Target: N-acetyltransferase from Bacteroidales

Target sequence: MYNLKFPNYVAPEAVIGAETIIEEGTIILKGAIIGSQCKIHRHIFVDEGVKIGDKVKIQDSVMIPRGVTIEDGVFIGPSVAFTNDKYPRAINKDGTLKSGGDWQVSETILKYGSSIGANATIVCGVTIGEWAMVAAGSVVTKDVPANALVMGNPAKVIRYFE

Starting minibinder: SKFVFHIESDEDYFRKFQALKAQLFGLFQKEKADDADEDDLAAFNEVTEMIDALYQNYEEQKAAQQ

Structure prediction before any mutation:
Amino acid sequence: MYNLKFPNYVAPEAVIGAETIIEEGTIILKGAIIGSQCKIHRHIFVDEGVKIGDKVKIQDSVMIPRGVTIEDGVFIGPSVAFTNDKYPRAINKDGTLKSGGDWQVSETILKYGSSIGANATIVCGVTIGEWAMVAAGSVVTKDVPANALVMGNPAKVIRYFE
Amino acid sequence: SKFVFHIESDEDYFRKFQALKAQLFGLFQKEKADDADEDDLAAFNEVTEMIDALYQNYEEQKAAQQ
Repeated sequence: MYNLKFPNYVAPEAVIGAETIIEEGTIILKGAIIGSQCKIHRHIFVDEGVKIGDKVKIQDSVMIPRGVTIEDGVFIGPSVAFTNDKYPRAINKDGTLKSGGDWQVSETILKYGSSIGANATIVCGVTIGEWAMVAAGSVVTKDVPANALVMGNPAKVIRYFE
Repeated sequence: SKFVFHIESDEDYFRKFQALKAQLFGLFQKEKADDADEDDLAAFNEVTEMIDALYQNYEEQKAAQQ
């Protein structure tokens, strides 16, 4: 049985461009910037200061952590996973819990017109080139060239678009 | 706002915000899983109100210190 739905939350200093549609269950944190004419589907979590360009489509159930930059015209399919900690650990070598000061964000850039298929994983520290396409379910561990179609785990170039 | 925060430093602000963000993320996950009840909705409304107040109080205290 479905329970109660929450309203969307848009934090102070978040910027949302004209004609952008934000669907239910979505949270946009402080200082995030979303451009114009975007469609942000259900249950999207946009972390602090994340920058998203114009005419972007993000489908259901995507968390966008700090360190991910999304340029204009990008498509992100449902349940795409992003990371931002290259060597994550729960504890330090001395057995104490690892805290925010013990790791650094590794950045990810989705360039103009690129597309990410459903349930793909984008391991941090990569650039997805302009007009590239990541096939559904792929695990990207290296930069994807412009116009490339990649698929698999690890994702490999299958071909290039015109 | 019915919430007022005394903020000792930029680091204190950051710690308070991260705590509220963790609560908010937990509620977000629960709602996404279709597992939120009336108490969870009340908590969501309270946590988002606290986040807004924390930000506002921080800006006010920063301005008063300059």

All structures and effects on binding described here were computed by a predictive model, and none was measured at the bench.

Round 1 made the binder changes Asp37Met + Leu41Lys, which were predicted to be severely damaging. Leu41, in helix 2, had rested against target Leu4 and Phe6, while Asp37, in the binder's loop, only grazed target Leu4. The variant could not be placed reliably on the target. A charge in that hydrophobic contact was a plausible cause, though the two changes were not separated. The starting sequence remained the working design.

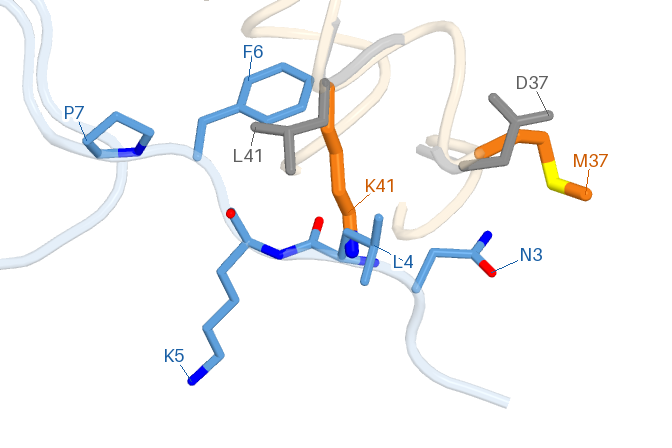
Asp37Met + Leu41Lys overlaid on the working design's pose near target Leu4 and Phe6, with old side chains gray, new ones orange and target residues blue. Each close-up shows one of several predicted models, with close polar atoms joined by dashes; the text counts only contacts that most of the models share.

In round 2, Glu31Phe was predicted to be damaging. Glu31, in helix 1, had touched target Lys5 and Phe6 and hydrogen-bonded to target His43. The phenylalanine met target Leu4 and Phe6 but made no hydrogen bond. Binder Ala36 and Glu38 lost contacts with that stretch, although helix 2 gained some with target Pro7 and Tyr9. Position 31 appeared to need a polar group as well as packing, and the change was dropped.

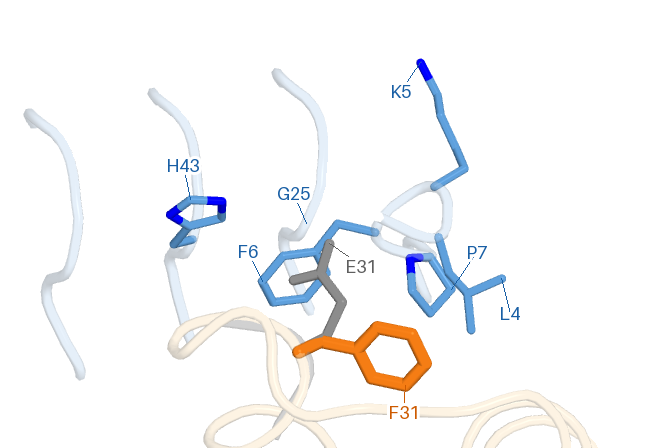
Glu31Phe beside target Leu4, Lys5, Phe6 and His43.

Round 3 tried Glu31Phe + Lys32Met, a pair also predicted to be damaging. Met32, in helix 1, kept the lysine's contact with target His43 and reached target Ser61. Binder Phe31 sat as before, and Ala36 and Glu38 lost the same contacts. The methionine's added packing evidently did not make up for its partner, so neither was kept.

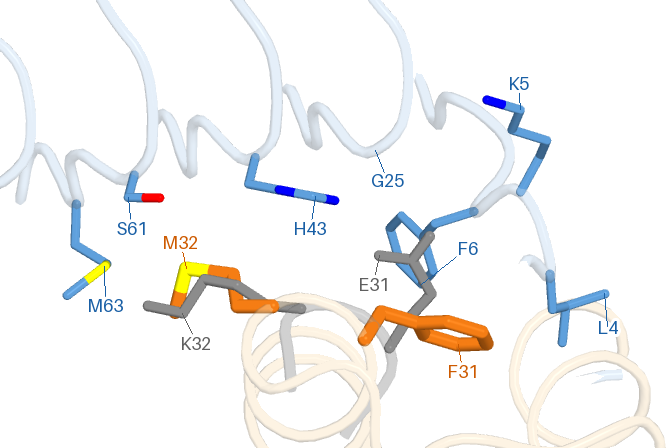
Glu31Phe + Lys32Met with target Leu4, Phe6, His43 and Ser61.

For round 4, Asp34Tyr + Asp40Glu was predicted to be highly damaging. Asp34, in the binder's loop, had only skimmed target Met1 and Asn3, and Asp40, in helix 2, had lain against target Phe6. No dependable complex emerged, and these modest contacts did not explain why. Aspartate often stabilizes turns and helix starts, so the binder's own shape may have suffered. Both changes were discarded.

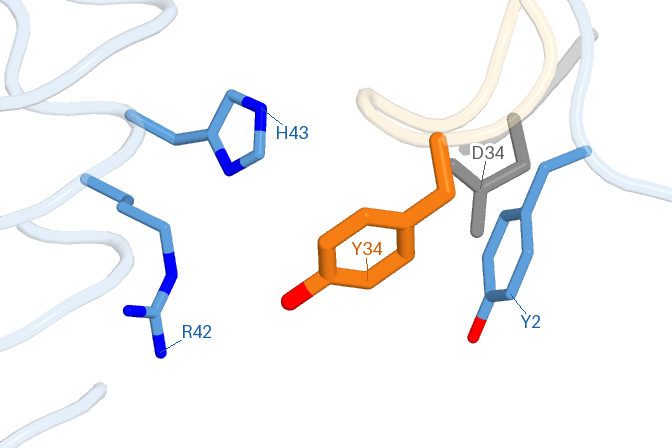
Asp34Tyr superimposed on the working design's pose, near target Tyr2, Arg42 and His43.

Round 5 combined Phe17Leu + Glu31Phe and was predicted to be strongly damaging. In helix 1, the Phe17 ring had leaned on target Glu48, which leucine scarcely reached. Binder Phe31 lay against target Phe6 and Pro7, and binder Ala36 and Leu41 lost their hold on target Leu4. Since Glu31Phe alone had cost less, the smaller side chain at 17 probably added to the harm. The working design stayed as it was.

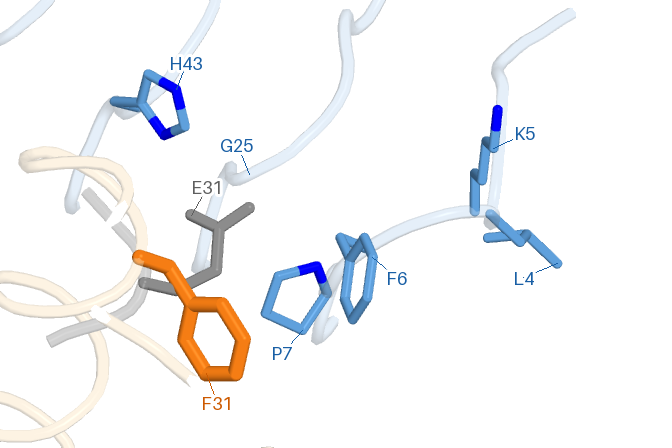
Glu31Phe among target Leu4, Phe6, Pro7 and His43.

Leu24Met, in round 6, was predicted to be damaging. Both side chains reached from helix 1 to target Tyr9 and Ile27, so the contacts offered no explanation. Branched leucine may have fitted this hydrophobic surface at less cost than flexible methionine, and it was retained.

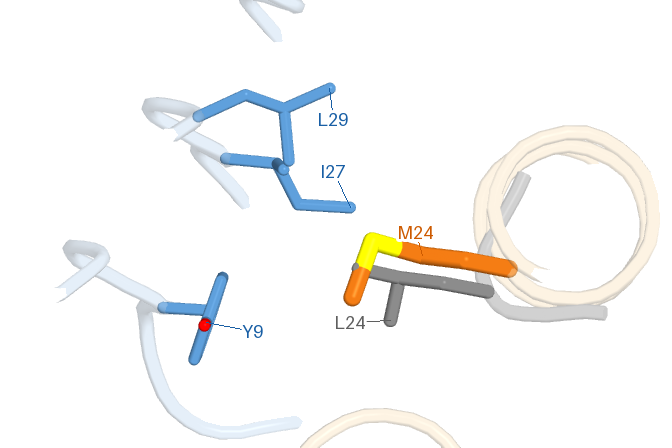
Leu24Met next to target Tyr9, Ile27 and Leu29.

Round 7 introduced Phe28Trp + Thr48Pro, predicted to be severely damaging. Phe28, in helix 1, had nestled among target Ile27, His43, Ile44 and Phe45, and Thr48, in helix 2, had touched target Tyr9. The variant had no trustworthy placement and was set aside. Proline lacks the backbone hydrogen that a helix relies on, making it a likely culprit, but this round alone could not assign blame.

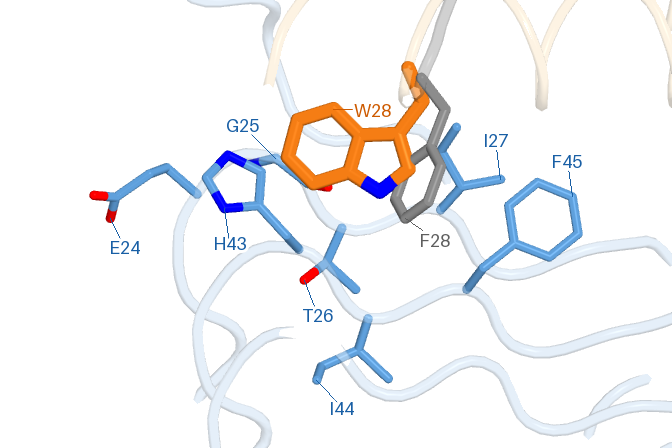
Phe28Trp overlaid on the working design's pose, with target Ile27, His43, Ile44 and Phe45.

In round 8, Leu41Met + Phe44Tyr was predicted to be very damaging. These helix 2 neighbors had covered a hydrophobic stretch of target loop, Leu41 on target Leu4 and Phe6, and Phe44 on target Phe6 and Pro7. The model found no convincing arrangement for the variant. A buried hydroxyl or the loss of leucine's branched shape could have spoiled the fit. Neither change was adopted.

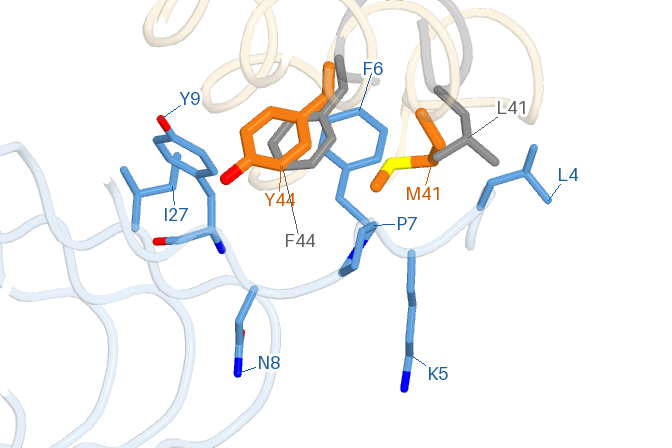
Leu41Met + Phe44Tyr laid over the working design's pose beside target Leu4, Phe6 and Pro7.

Round 9 tested Phe28Trp alone, and it was predicted to be advantageous. Tryptophan preserved the contacts with target Ile27, His43, Ile44 and Phe45 and added a hydrogen bond to the backbone of target Gly25. Its indole offers both a broad ring and an NH donor, which seemed to suit a hydrophobic site bordered by accessible backbone. The result also pointed to Thr48Pro as the problem in round 7. Phe28Trp entered the working design.

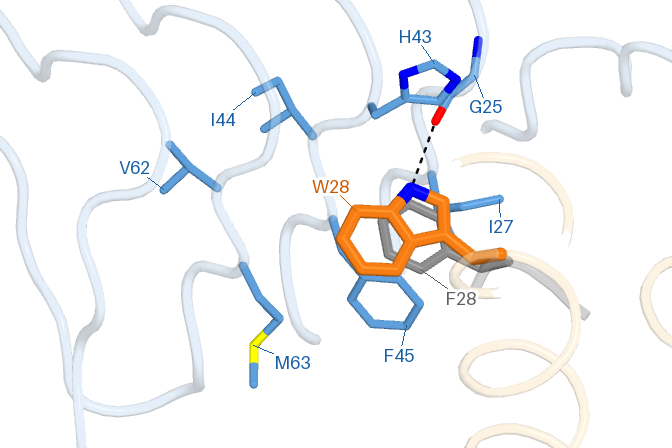
Phe28Trp with target Gly25, Ile27, His43, Ile44 and Phe45.

Round 10 brought Leu24Glu + Phe25Val, which was predicted to be highly damaging. From helix 1, Leu24 had contacted target Tyr9 and Ile27, and Phe25 had contacted target Phe45 and Met63. The variant's position on the target was uncertain. Burying a carboxylate against hydrophobic residues was probably costly, and valine may have been too short to fill its site. The pair was rejected.

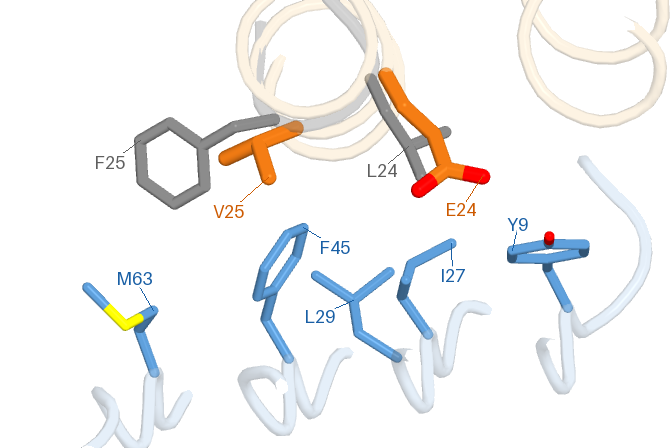
Leu24Glu + Phe25Val superimposed on the working design's pose, near target Tyr9, Ile27, Phe45 and Met63.

Lys21His + Ala36Phe followed in round 11 and was predicted to be severely damaging. Lys21, in helix 1, had lain along target Leu29 and formed salt bridges with target Asp47 and Glu48. Ala36, in the binder's loop, had touched target Phe6 and made backbone hydrogen bonds with target Asn3 and Leu4. No reliable complex was obtained. Shorter, mostly neutral histidine would be a poor partner for the acidic pair, and phenylalanine might have crowded the loop. Neither was carried forward.

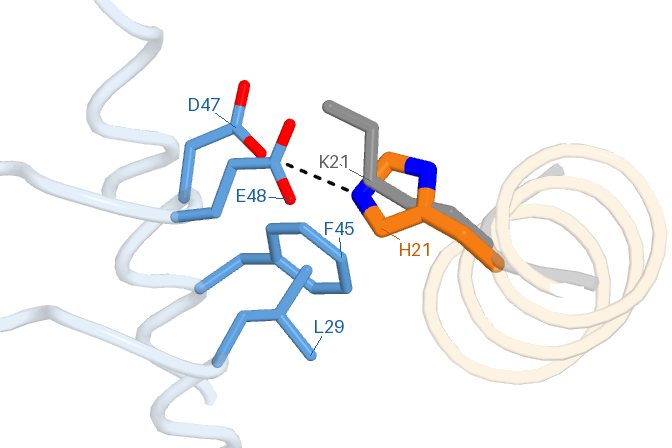
Lys21His near target Leu29, Phe45, Asp47 and Glu48.

In round 12, Phe14Glu + Phe25Ile was predicted to be advantageous. Both sat in helix 1. Ile25 held the same contacts as phenylalanine, with target Phe45 and Met63, and binder Trp28 now reached that methionine too, perhaps because its neighbor was smaller. Binder Phe14 had only brushed target Glu48 and Arg66, and its replacement put a negative charge near that glutamate. Elsewhere, binder Glu59 no longer sat close to the like-charged target Glu13, while binder Leu24 lost contact with target Tyr9. These mixed shifts credited neither change individually, and both joined the working design.

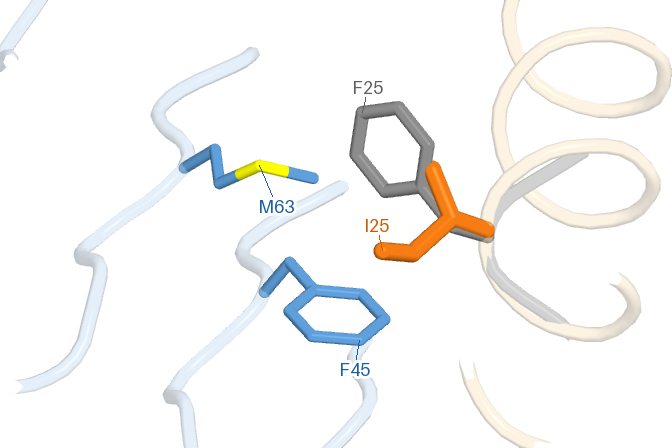
Phe25Ile beside target Phe45 and Met63.

Round 13 paired Phe17Trp + Trp28Ile, with a strongly damaging predicted effect. Binder Trp17 kept the contacts with target Lys30 and Glu48, added target Leu29 and hydrogen-bonded to the glutamate. Binder Ile28, however, touched target Phe6, Gly25 and Ile27, giving up the tryptophan's hydrogen bond and its contacts with target His43, Ile44, Phe45 and Met63. The loss at 28 probably outweighed any gain at 17, and both changes were dropped.

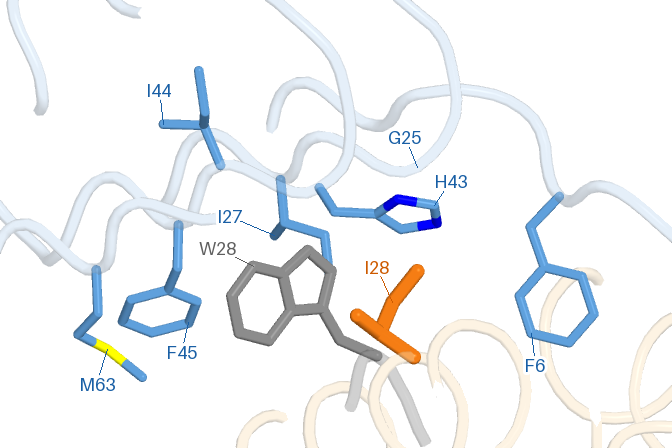
Trp28Ile among target Phe6, Gly25, Ile27, His43, Phe45 and Met63.

For round 14, Phe44Ser + Ile51Leu was predicted to be very damaging. In helix 2, Phe44 had spanned target Phe6, Pro7 and Ile27, whereas Ile51 had hardly reached target Tyr9. The variant could not be positioned with confidence. Trading a large ring for small, polar serine likely left a gap in the hydrophobic interface. The working design was unchanged.

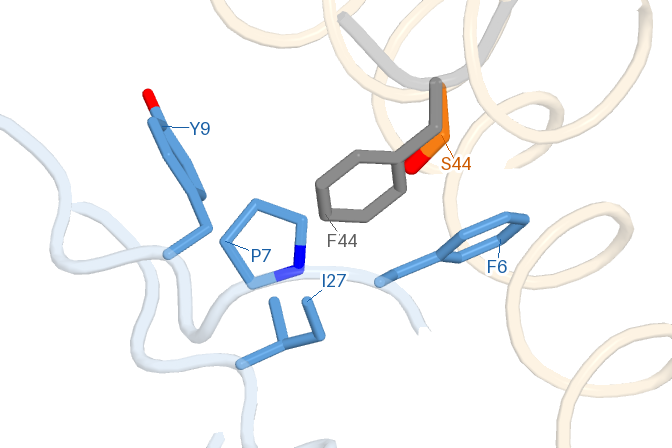
Phe44Ser overlaid on the working design's pose, with target Phe6, Pro7, Tyr9 and Ile27.

Round 15 tried Glu31Arg + Ile51Leu, and the pair was predicted to be advantageous. Binder Glu31 had hydrogen-bonded to target His43 and the backbone of target Phe6. Arginine instead lay against target Tyr2, Phe6 and His43 and bonded to the backbone of target Leu4. Its long chain and polar tip seemed to supply both packing and hydrogen bonding, where phenylalanine had supplied only packing. Binder Leu51 settled against target Tyr9.

Around them, binder Trp28 exchanged its bond to target Gly25 for bonds to target His43. Binder Glu14 gained a salt bridge with target Lys30, and binder Asp34 lost one with target Lys5. The benefit could not be divided between the two changes, and both passed into the working design.

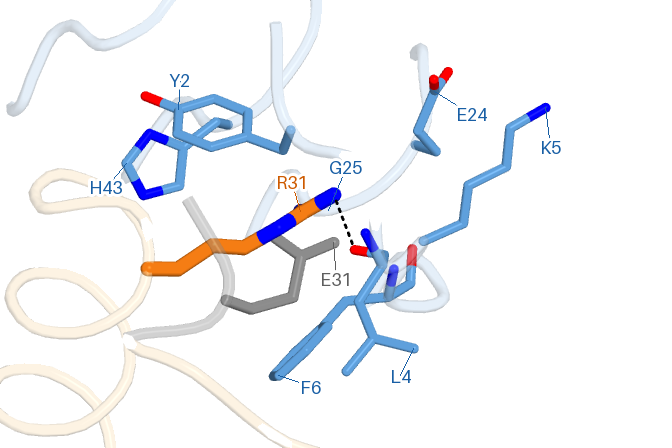
Glu31Arg with target Tyr2, Leu4, Phe6 and His43.

In round 16, Trp28His + Ala36Phe was predicted to be highly damaging. Histidine still met target Ile27, His43 and Phe45, but lacked the tryptophan's hydrogen bonds and its reach to target Ser61, Val62 and Met63. Despite its size, binder Phe36 made only glancing contact with target Leu4 and Phe6, and binder Leu41 and Phe44 came away from target Phe6. An underfilled site at 28, a crowded loop or both could have been responsible. Neither change was kept.

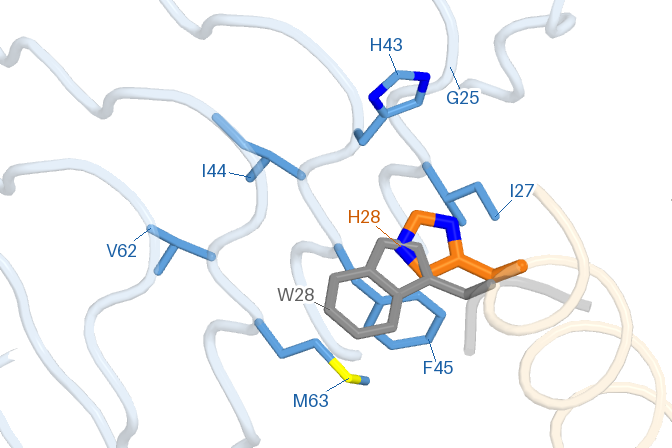
Trp28His near target Ile27, His43, Phe45, Val62 and Met63.

Round 17 made Trp28Val + Phe44Tyr, predicted to be severely damaging. Binder Trp28 had covered the patch around target His43 and Phe45, and binder Phe44 had rested on target Phe6, Pro7 and Ile27. No credible placement resulted. Valine offers neither the indole's surface nor its donor, and tyrosine's hydroxyl may have been unwelcome, although it was never tried alone. The pair was discarded.

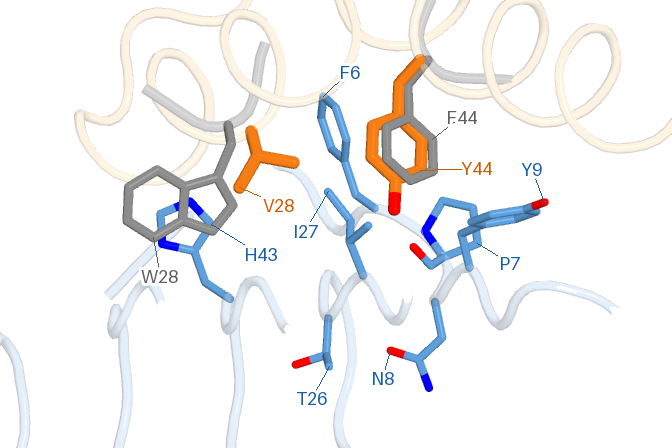
Trp28Val + Phe44Tyr laid over the working design's pose, near target Phe6, Pro7, Ile27 and His43.

The best design overall was the working design from round 15, carrying Phe14Glu + Phe25Ile + Phe28Trp + Glu31Arg + Ile51Leu. Together these changes were predicted to be strongly advantageous over the start, and the interface was modelled with confidence.

Final sequence: SKFVFHIESDEDYERKFQALKAQLIGLWQKRKADDADEDDLAAFNEVTEMLDALYQNYEEQKAAQQ

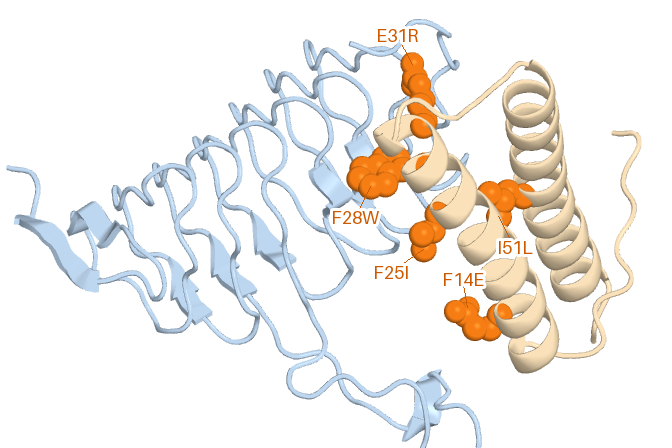
The whole final complex, with the target pale blue, the binder pale orange and side chains that differ from the start as orange spheres.

Against this target, the predictions favored two helices presenting a hydrophobic face with well-placed polar groups. The clearest preference was tryptophan at binder position 28, covering target Ile27, Phe45 and Met63 while hydrogen-bonding to target His43. Beside it on helix 1, leucine was preferred to methionine at 24, and the best design had isoleucine at 25, an aromatic ring at 17 and lysine at 21 facing target Asp47 and Glu48. Position 31 appeared to suit a side chain able to both pack and hydrogen-bond, such as arginine. In the binder's loop and helix 2, small Ala36 and hydrophobic Leu41 and Phe44 gathered around target Phe6. Binder Thr48, Leu51 and Asp52 met target Tyr9, and binder Tyr55 lay on target Pro12 and Glu13.

The predictions disfavored phenylalanine at binder position 31 and proline within helix 2. On the less certain evidence of paired changes, they also argued against smaller side chains at 17, 28 or 44, charges at 24 or 41, bulk at 36, a hydroxyl at 44 and loss of the positive charge at 21.